Client: Which surface of the target does the binder cover?

Consultant: A patch of helices and loops on a DUF2947 family protein from Gammaproteobacteria, where aromatic side chains lie among charged and polar ones. Everything I say about binding, structures and outcomes alike, is computed rather than measured.

Client: Here is the target: MNYTPLKEYRHAWFYHHKDMPVSAEDLEFIKPMTPARAYQLWTQMISKQSDDITELAKDDWASHSQTWVEEGAWQSAWDSESLDLPDSFNLYFSWDNQTVVYFCYGAEHIVETRWDVFRRCWKNFLFIDDSPILLGKKRKEVAQFFQNGSFRLGQRP

And the starting minibinder, 65 residues long: MTLDEALDQFVFIAEQIGRRVPRLEGAVQSGSPDAQITFKQIQDDVKVFGDKAKDLEEAIKEAAQ

In silico complex, binder last:
């Protein structure tokens, strides 16, 4: 079993917030992984050594300074009435709308969606804002968000 | 909403505020521009926390029936 139904997901309420409504169509593409599937992906793509997104090991790729090539700020976009991510964030990724993306905030905590759904709903996802990593399936570009209102952009191996 | 669900959502926001308050204190003491960002984040948390507190109050009353 690869997915938990969204209605059974502990944090489903992120996507039902009255001030940040998510369309019924988009909800169909917000797919929390089961803990077992998340752990498999995490150890394959993020870390074999750490389970904690806020304390990755020094030899994990996200801990290497050369991974990260650009920084920016998400807080002002969050505070605005616009649903758009910051321009520098959007320009970094040339992904197709249907690109599968993974929002990773712990070894057992990964939510799969589409790139276009993430771009519309990023505020809902960022109820978790302490170090989550955004990955694309078969893509090298990555992002990480920080609770101080910043993000960094880079490439994984 | 079950009592467990209402409690879990309430605790999530309470813990987020609990992490941000010390960060605000440090930013204020150091004169960091992060103080404005952190304070705004706490203000947003407080609004959500109020909603979750109402949900939890109702769930507690229902569990007492």
């Amino acid at each position: 079993m690869n997915y938990t139904p969204l209605k059974e997901y502990r944090h489903a309420w992120f996507y039902h917030h009255k001030d940040m409504p998510v369309s019924a169509e988009d909800l169909e593409f917000i797919k929390p992984m089961t803990p077992a599937r998340a752990y498999q992906l995490w150890t394959q793509m993020i870390s074999k050594q750490s389970d904690d997104i806020t304390e990755l090991a020094k030899d994990d790729w996200a801990s290497h300074s050369q991974t990260w090539v650009e920084e920016g700020a998400w807080q002002s976009a969050w505070d605005s009435e616009s649903l758009d991510l910051p321009d520098s964030f959007n320009l970094y990724f040339s992904w197709d709308n249907q690109t599968v993306v993974y929002f990773c905030y712990g070894a057992e905590h990964i939510v799969e969606t589409r790139w276009d759904v993430f771009r519309r709903c990023w505020k809902n996802f960022l109820f978790i804002d302490d170090s989550p990593i955004l990955l694309g399936k078969k893509r090298k570009e990555v992002a990480q968000f920080f609770q101080n209102g910043s993000f960094r952009l880079g490439q994984r191996p | 909403m079950t009592l467990d669900e209402a409690l879990d959502q309430f605790v999530f926001i309470a813990e987020q505020i609990g992490r941000r308050v010390p960060r605000l204190e440090g930013a204020v003491q150091s004169g960091s521009p992060d103080a404005q960002i952190t304070f705004k984040q706490i203000q947003d948390d407080v609004k959500v926390f109020g909603d979750k507190a109402k949900d939890l109050e109702e769930a507690i009353k229902e569990a007492a029936q």

Would Q9S with Q16R, both in the binder's first helix, be a gain or a loss for binding?

Consultant: A predicted gain, so this variant becomes the running best. Binder Q16 only grazes target F127 and D129, whereas the longer arginine donates a hydrogen bond to the F127 backbone. Serine keeps position 9 against target W13, and binder D8 gains hydrogen bonds to target H11 and W13. Either replacement could be responsible.

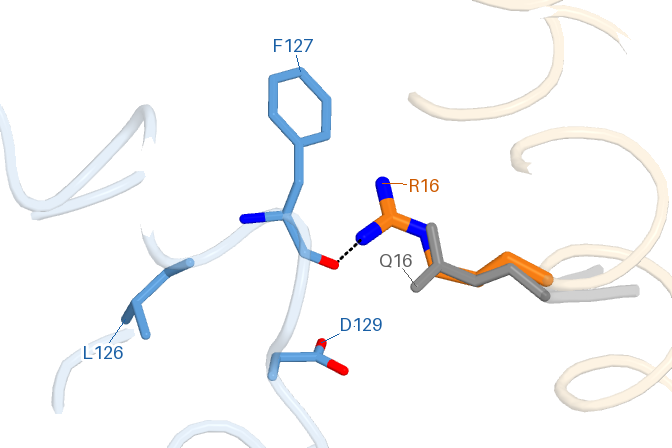
Q16R near target L126, F127 and D129, with the old side chain gray, the new one orange and target residues blue. Here and below, any dashes link polar atoms that lie close in one sampled model; a bond that most other predictions lack is treated as absent in the text.

Client: Does E5M with S9I reduce the binder's affinity?

Consultant: Yes, predicted affinity drops sharply. In the running best, first-helix E5 hydrogen-bonds to target H16 and binder S9 rests against target W13, but this variant has no reliable placement. Losing a polar partner or crowding the tryptophan with a branched side chain might explain it.

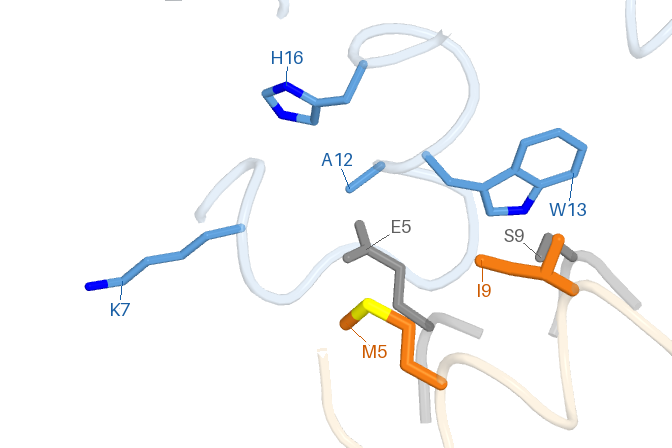
E5M and S9I near target K7, A12, W13 and H16.

Client: Should I expect R16L with R20K, farther along that helix, to boost binding?

Consultant: No, expect a decline. Leucine cannot make the arginine's hydrogen bond to the target F127 backbone and only brushes F127 and D129. Lysine preserves position 20's salt bridge to target D129, so I suspect the leucine.

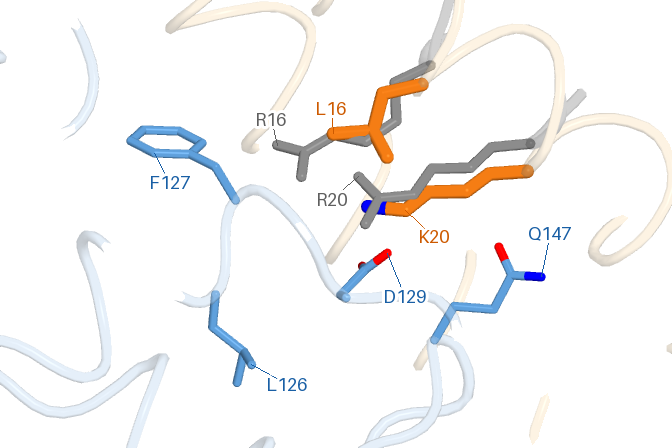
R16L and R20K beside target L126, F127, D129 and Q147.

Client: Does D8P with K40D improve complementarity at the interface?

Consultant: No, modelled binding worsens greatly. Proline gives up binder D8's salt bridge to target R10 and hydrogen bonds to target H11 and W13. In the second helix, position 40 loses its salt bridge to target D79. The binder shifts, and its I37 leaves target Q75. Proline may distort the first helix, and the new aspartate may repel D79.

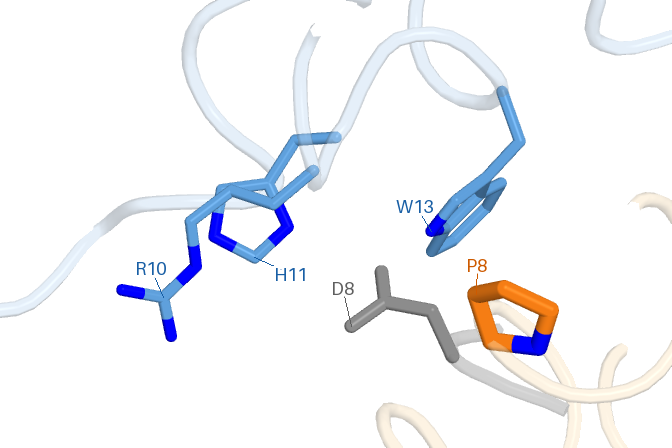
D8P with target R10, H11 and W13.

Client: How does R20M with K52T change affinity?

Consultant: It probably lowers it a great deal, and the prediction finds no dependable binding arrangement. Methionine lacks the charge that pairs binder R20 with target D129. Threonine may be too short to replace second-helix K52, which lies against target W13 and hydrogen-bonds to target H17.

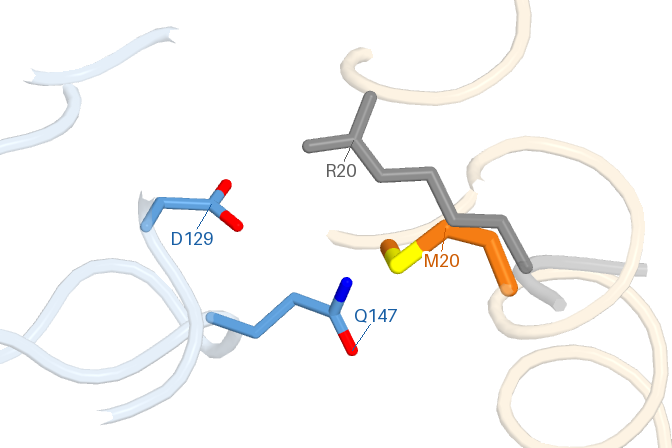
R20M near target D129 and Q147.

Client: Would D8Q with K52M be a gain or a loss?

Consultant: Neither one, by prediction, so the running best stays. Glutamine only skims target R10 and W13, without the aspartate's salt bridge and hydrogen bonds. Methionine still leans on W13 but drops the bond to target H17. Binder I37 and D51 also lose their links to target Q75 and K18, respectively. The contacts don't explain why this costs so little.

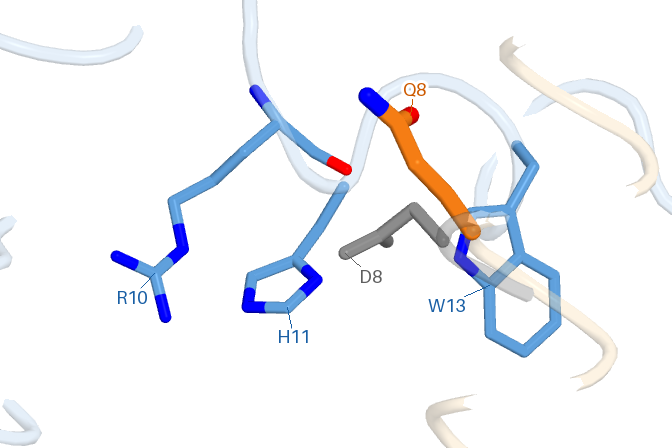
D8Q beside target R10, H11 and W13.

Client: Does E5N with S9N reduce affinity?

Consultant: Yes, computed affinity falls steeply, and the binder cannot be placed with confidence. Asparagine may be too short to reach target H16 as binder E5 does, or may fit against target W13 less well than serine. Keeping both positions polar is apparently not enough.

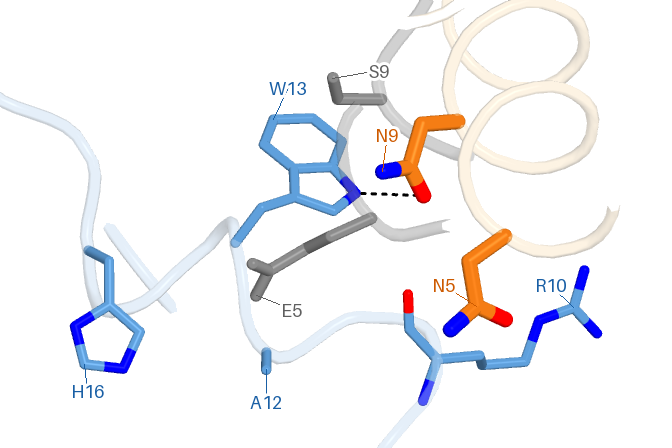
S9N and E5N near target R10, A12, W13 and H16.

Client: Should I expect a boost from S9Q with D51E?

Consultant: No, expect weaker binding. The restored glutamine still touches target W13, and second-helix E51, like the aspartate, pairs with target K18 while sitting near negatively charged target D19. However, hydrogen bonds disappear from binder D8 to target H11 and W13, and from binder K52 to target H17. Since D8's bonds first appear alongside S9, a small residue there may let them form.

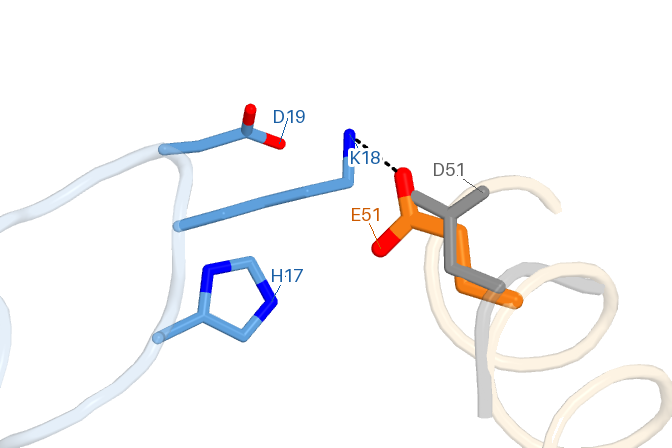
D51E with target H17, K18 and D19.

Client: Does D8K with R23F make the interface more complementary?

Consultant: No, predicted binding is far worse, with no trustworthy complex. Lysine puts a positive charge where binder D8 pairs with target R10, which suggests repulsion. Phenylalanine may also be a poor substitute for flexible, polar R23, which meets target Q147 from the first helix.

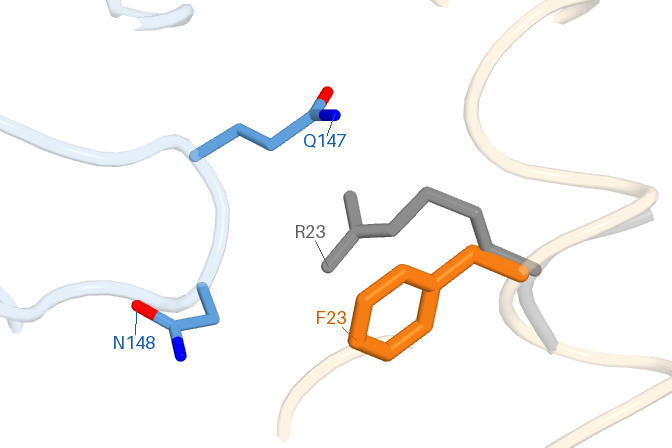
R23F near target Q147 and N148, with the variant laid onto the earlier design's pose.

Client: What does R16N with G31A do to affinity?

Consultant: It is predicted to lower it severely, leaving the binder's position uncertain. Asparagine probably cannot reach the target F127 backbone as arginine does. Binder G31 has no stable target contact, but it sits in a loop whose shape could depend on glycine's flexibility.

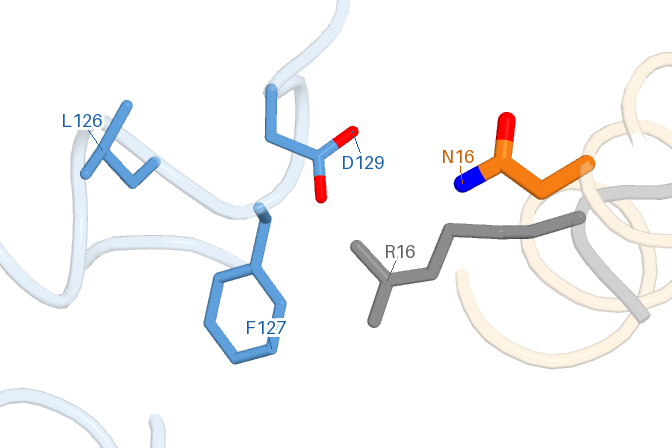
R16N beside target L126, F127 and D129.

Client: Would E5Q with V48I be a gain or a loss?

Consultant: A modelled gain, and both replacements join the running best. Binder position 5 trades its hydrogen bond to target H16 for bonds to the backbone of target K7 and Y9; glutamine's amide can donate hydrogen bonds, which glutamate's carboxylate cannot. In the second helix, V48 hardly reaches target H17, while the larger isoleucine settles against it. Either could supply the gain, which comes despite binder K40 losing its salt bridge to target D79.

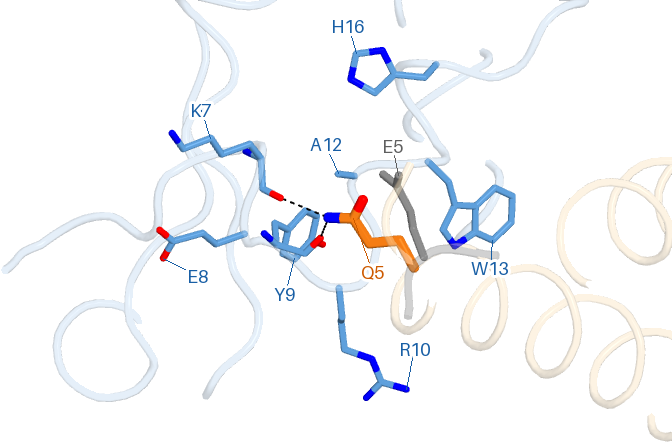
E5Q among target K7, E8, Y9, R10, A12, W13 and H16.

Client: Does I37E with D51A weaken affinity?

Consultant: Yes, a large decrease is predicted, and no convincing complex emerges. Glutamate puts a charge where binder I37 offers a nonpolar surface to target Q75. Alanine removes binder D51's salt bridge to target K18, and any relief from repulsion by target D19 seems insufficient to rescue the pair.

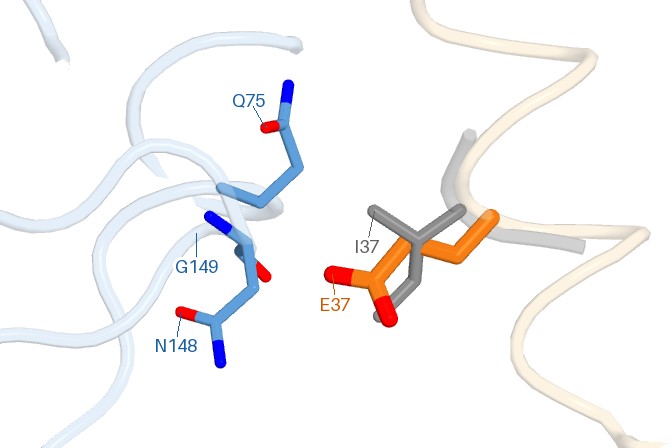
I37E near target Q75, N148 and G149, with the variant laid onto the earlier design's pose.

Client: Should I expect M1Y with S9Y to strengthen binding?

Consultant: No, expect a steep decline, without a reliable placement. M1, at the binder's tip, only grazes target W13, while binder S9 sits directly against it. Tyrosine can stack with tryptophan in principle, but position 9 may have no room for a ring.

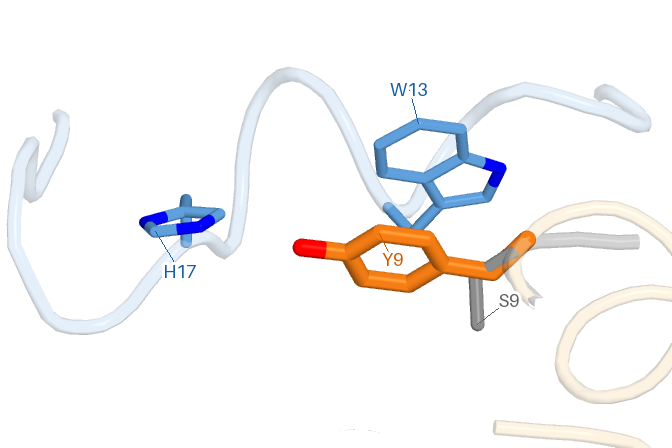
S9Y beside target W13 and H17.

Client: Does D44L with I48L, both in the second helix, improve complementarity?

Consultant: No, computed binding worsens greatly. Binder L44 removes a negative charge near target D79 and scarcely touches that residue. Binder L48 keeps isoleucine's contact with target H17 and adds target F127. Both look helpful, so the contacts don't account for the result.

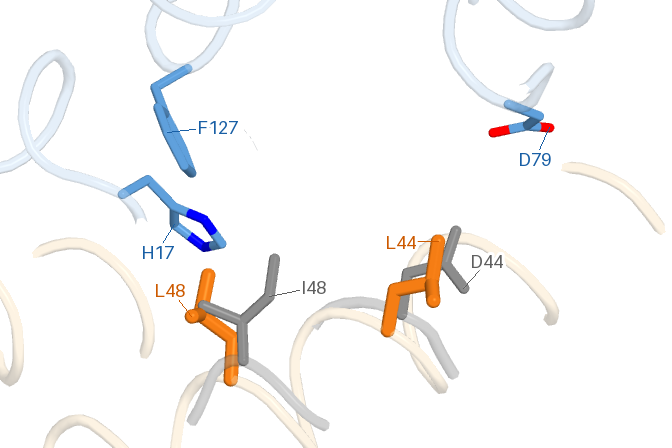
I48L and D44L with target H17, D79 and F127.

Client: How does D8Y with R16F change affinity?

Consultant: It probably lowers it drastically, with no settled arrangement in the prediction. Tyrosine cannot form binder D8's salt bridge to target R10, and phenylalanine cannot make binder R16's hydrogen bond to the target F127 backbone. The rings may also be too bulky for these sites.

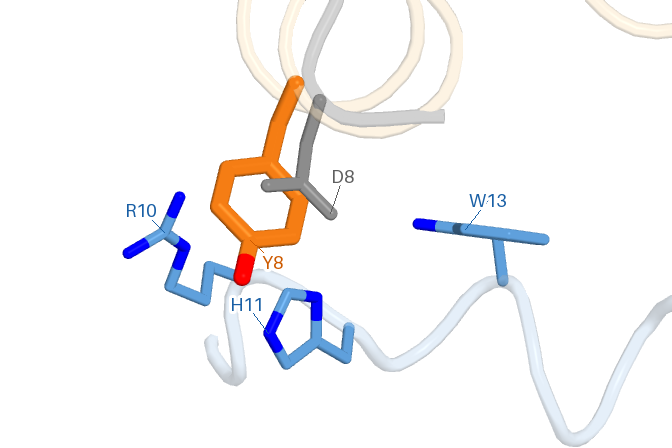
D8Y near target R10, H11 and W13, with the variant laid onto the earlier design's pose.

Client: Would I13M with R20K be a gain or a loss?

Consultant: A predicted gain, making this the running best. First-helix I13 touches target W13, while the longer, flexible methionine spans W13 and F127. Binder K20 keeps the salt bridge to target D129 and also meets target Q147. Binder R16 adds its own salt bridge to D129 and a hydrogen bond to the target L126 backbone. R20K also appears in the weaker variant with R16L, but neither replacement here is tested alone.

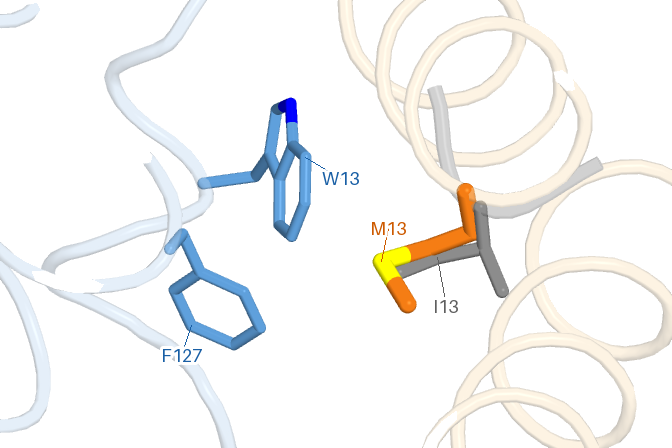
I13M beside target W13 and F127.

Client: Which design is best overall?

Consultant: That last variant, carrying E5Q, Q9S, I13M, Q16R, R20K and V48I. It is predicted to bind far better than the start, with a confidently modelled interface. Its sequence is: MTLDQALDSFVFMAERIGRKVPRLEGAVQSGSPDAQITFKQIQDDVKIFGDKAKDLEEAIKEAAQ

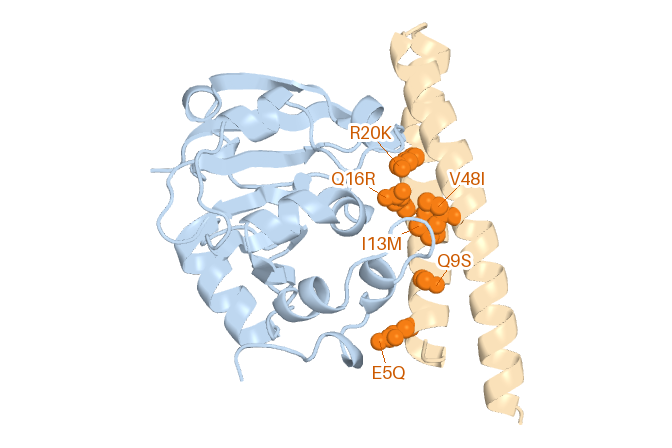
The whole final complex, with the target pale blue, the binder pale orange and side chains that differ from the start as orange spheres.

Client: So what does this target want from a binder?

Consultant: The predictions favor a nonpolar center on the first helix. Binder F12, never varied, lies against target H11, W13, F14, F127 and I128, with binder M13 alongside and a small serine at position 9 against W13.

Around that center they favor polar side chains with suitable reach and charge: glutamine at binder position 5 for the target K7 and Y9 backbone, arginine at 16 for the target L126 and F127 backbone, and a positive residue at 20 to share target D129 with that arginine. Aspartate at 8 suits target R10, though glutamine is tolerated together with K52M. On the second helix, the favored design sets I48 against target H17 and F127, D51 against target K18, and K52 along target W13, while the unvaried Q41 hydrogen-bonds to target Q75 and Q147.

Because replacements come in pairs, individual blame remains an inference. Still, the predictions disfavor variants with larger residues at binder position 9, uncharged ones at 16 or 20, proline, lysine or tyrosine at 8, new acids at 37 or 40, or leucines at both 44 and 48. They favor extending nonpolar contact near the center while keeping the surrounding side chains polar.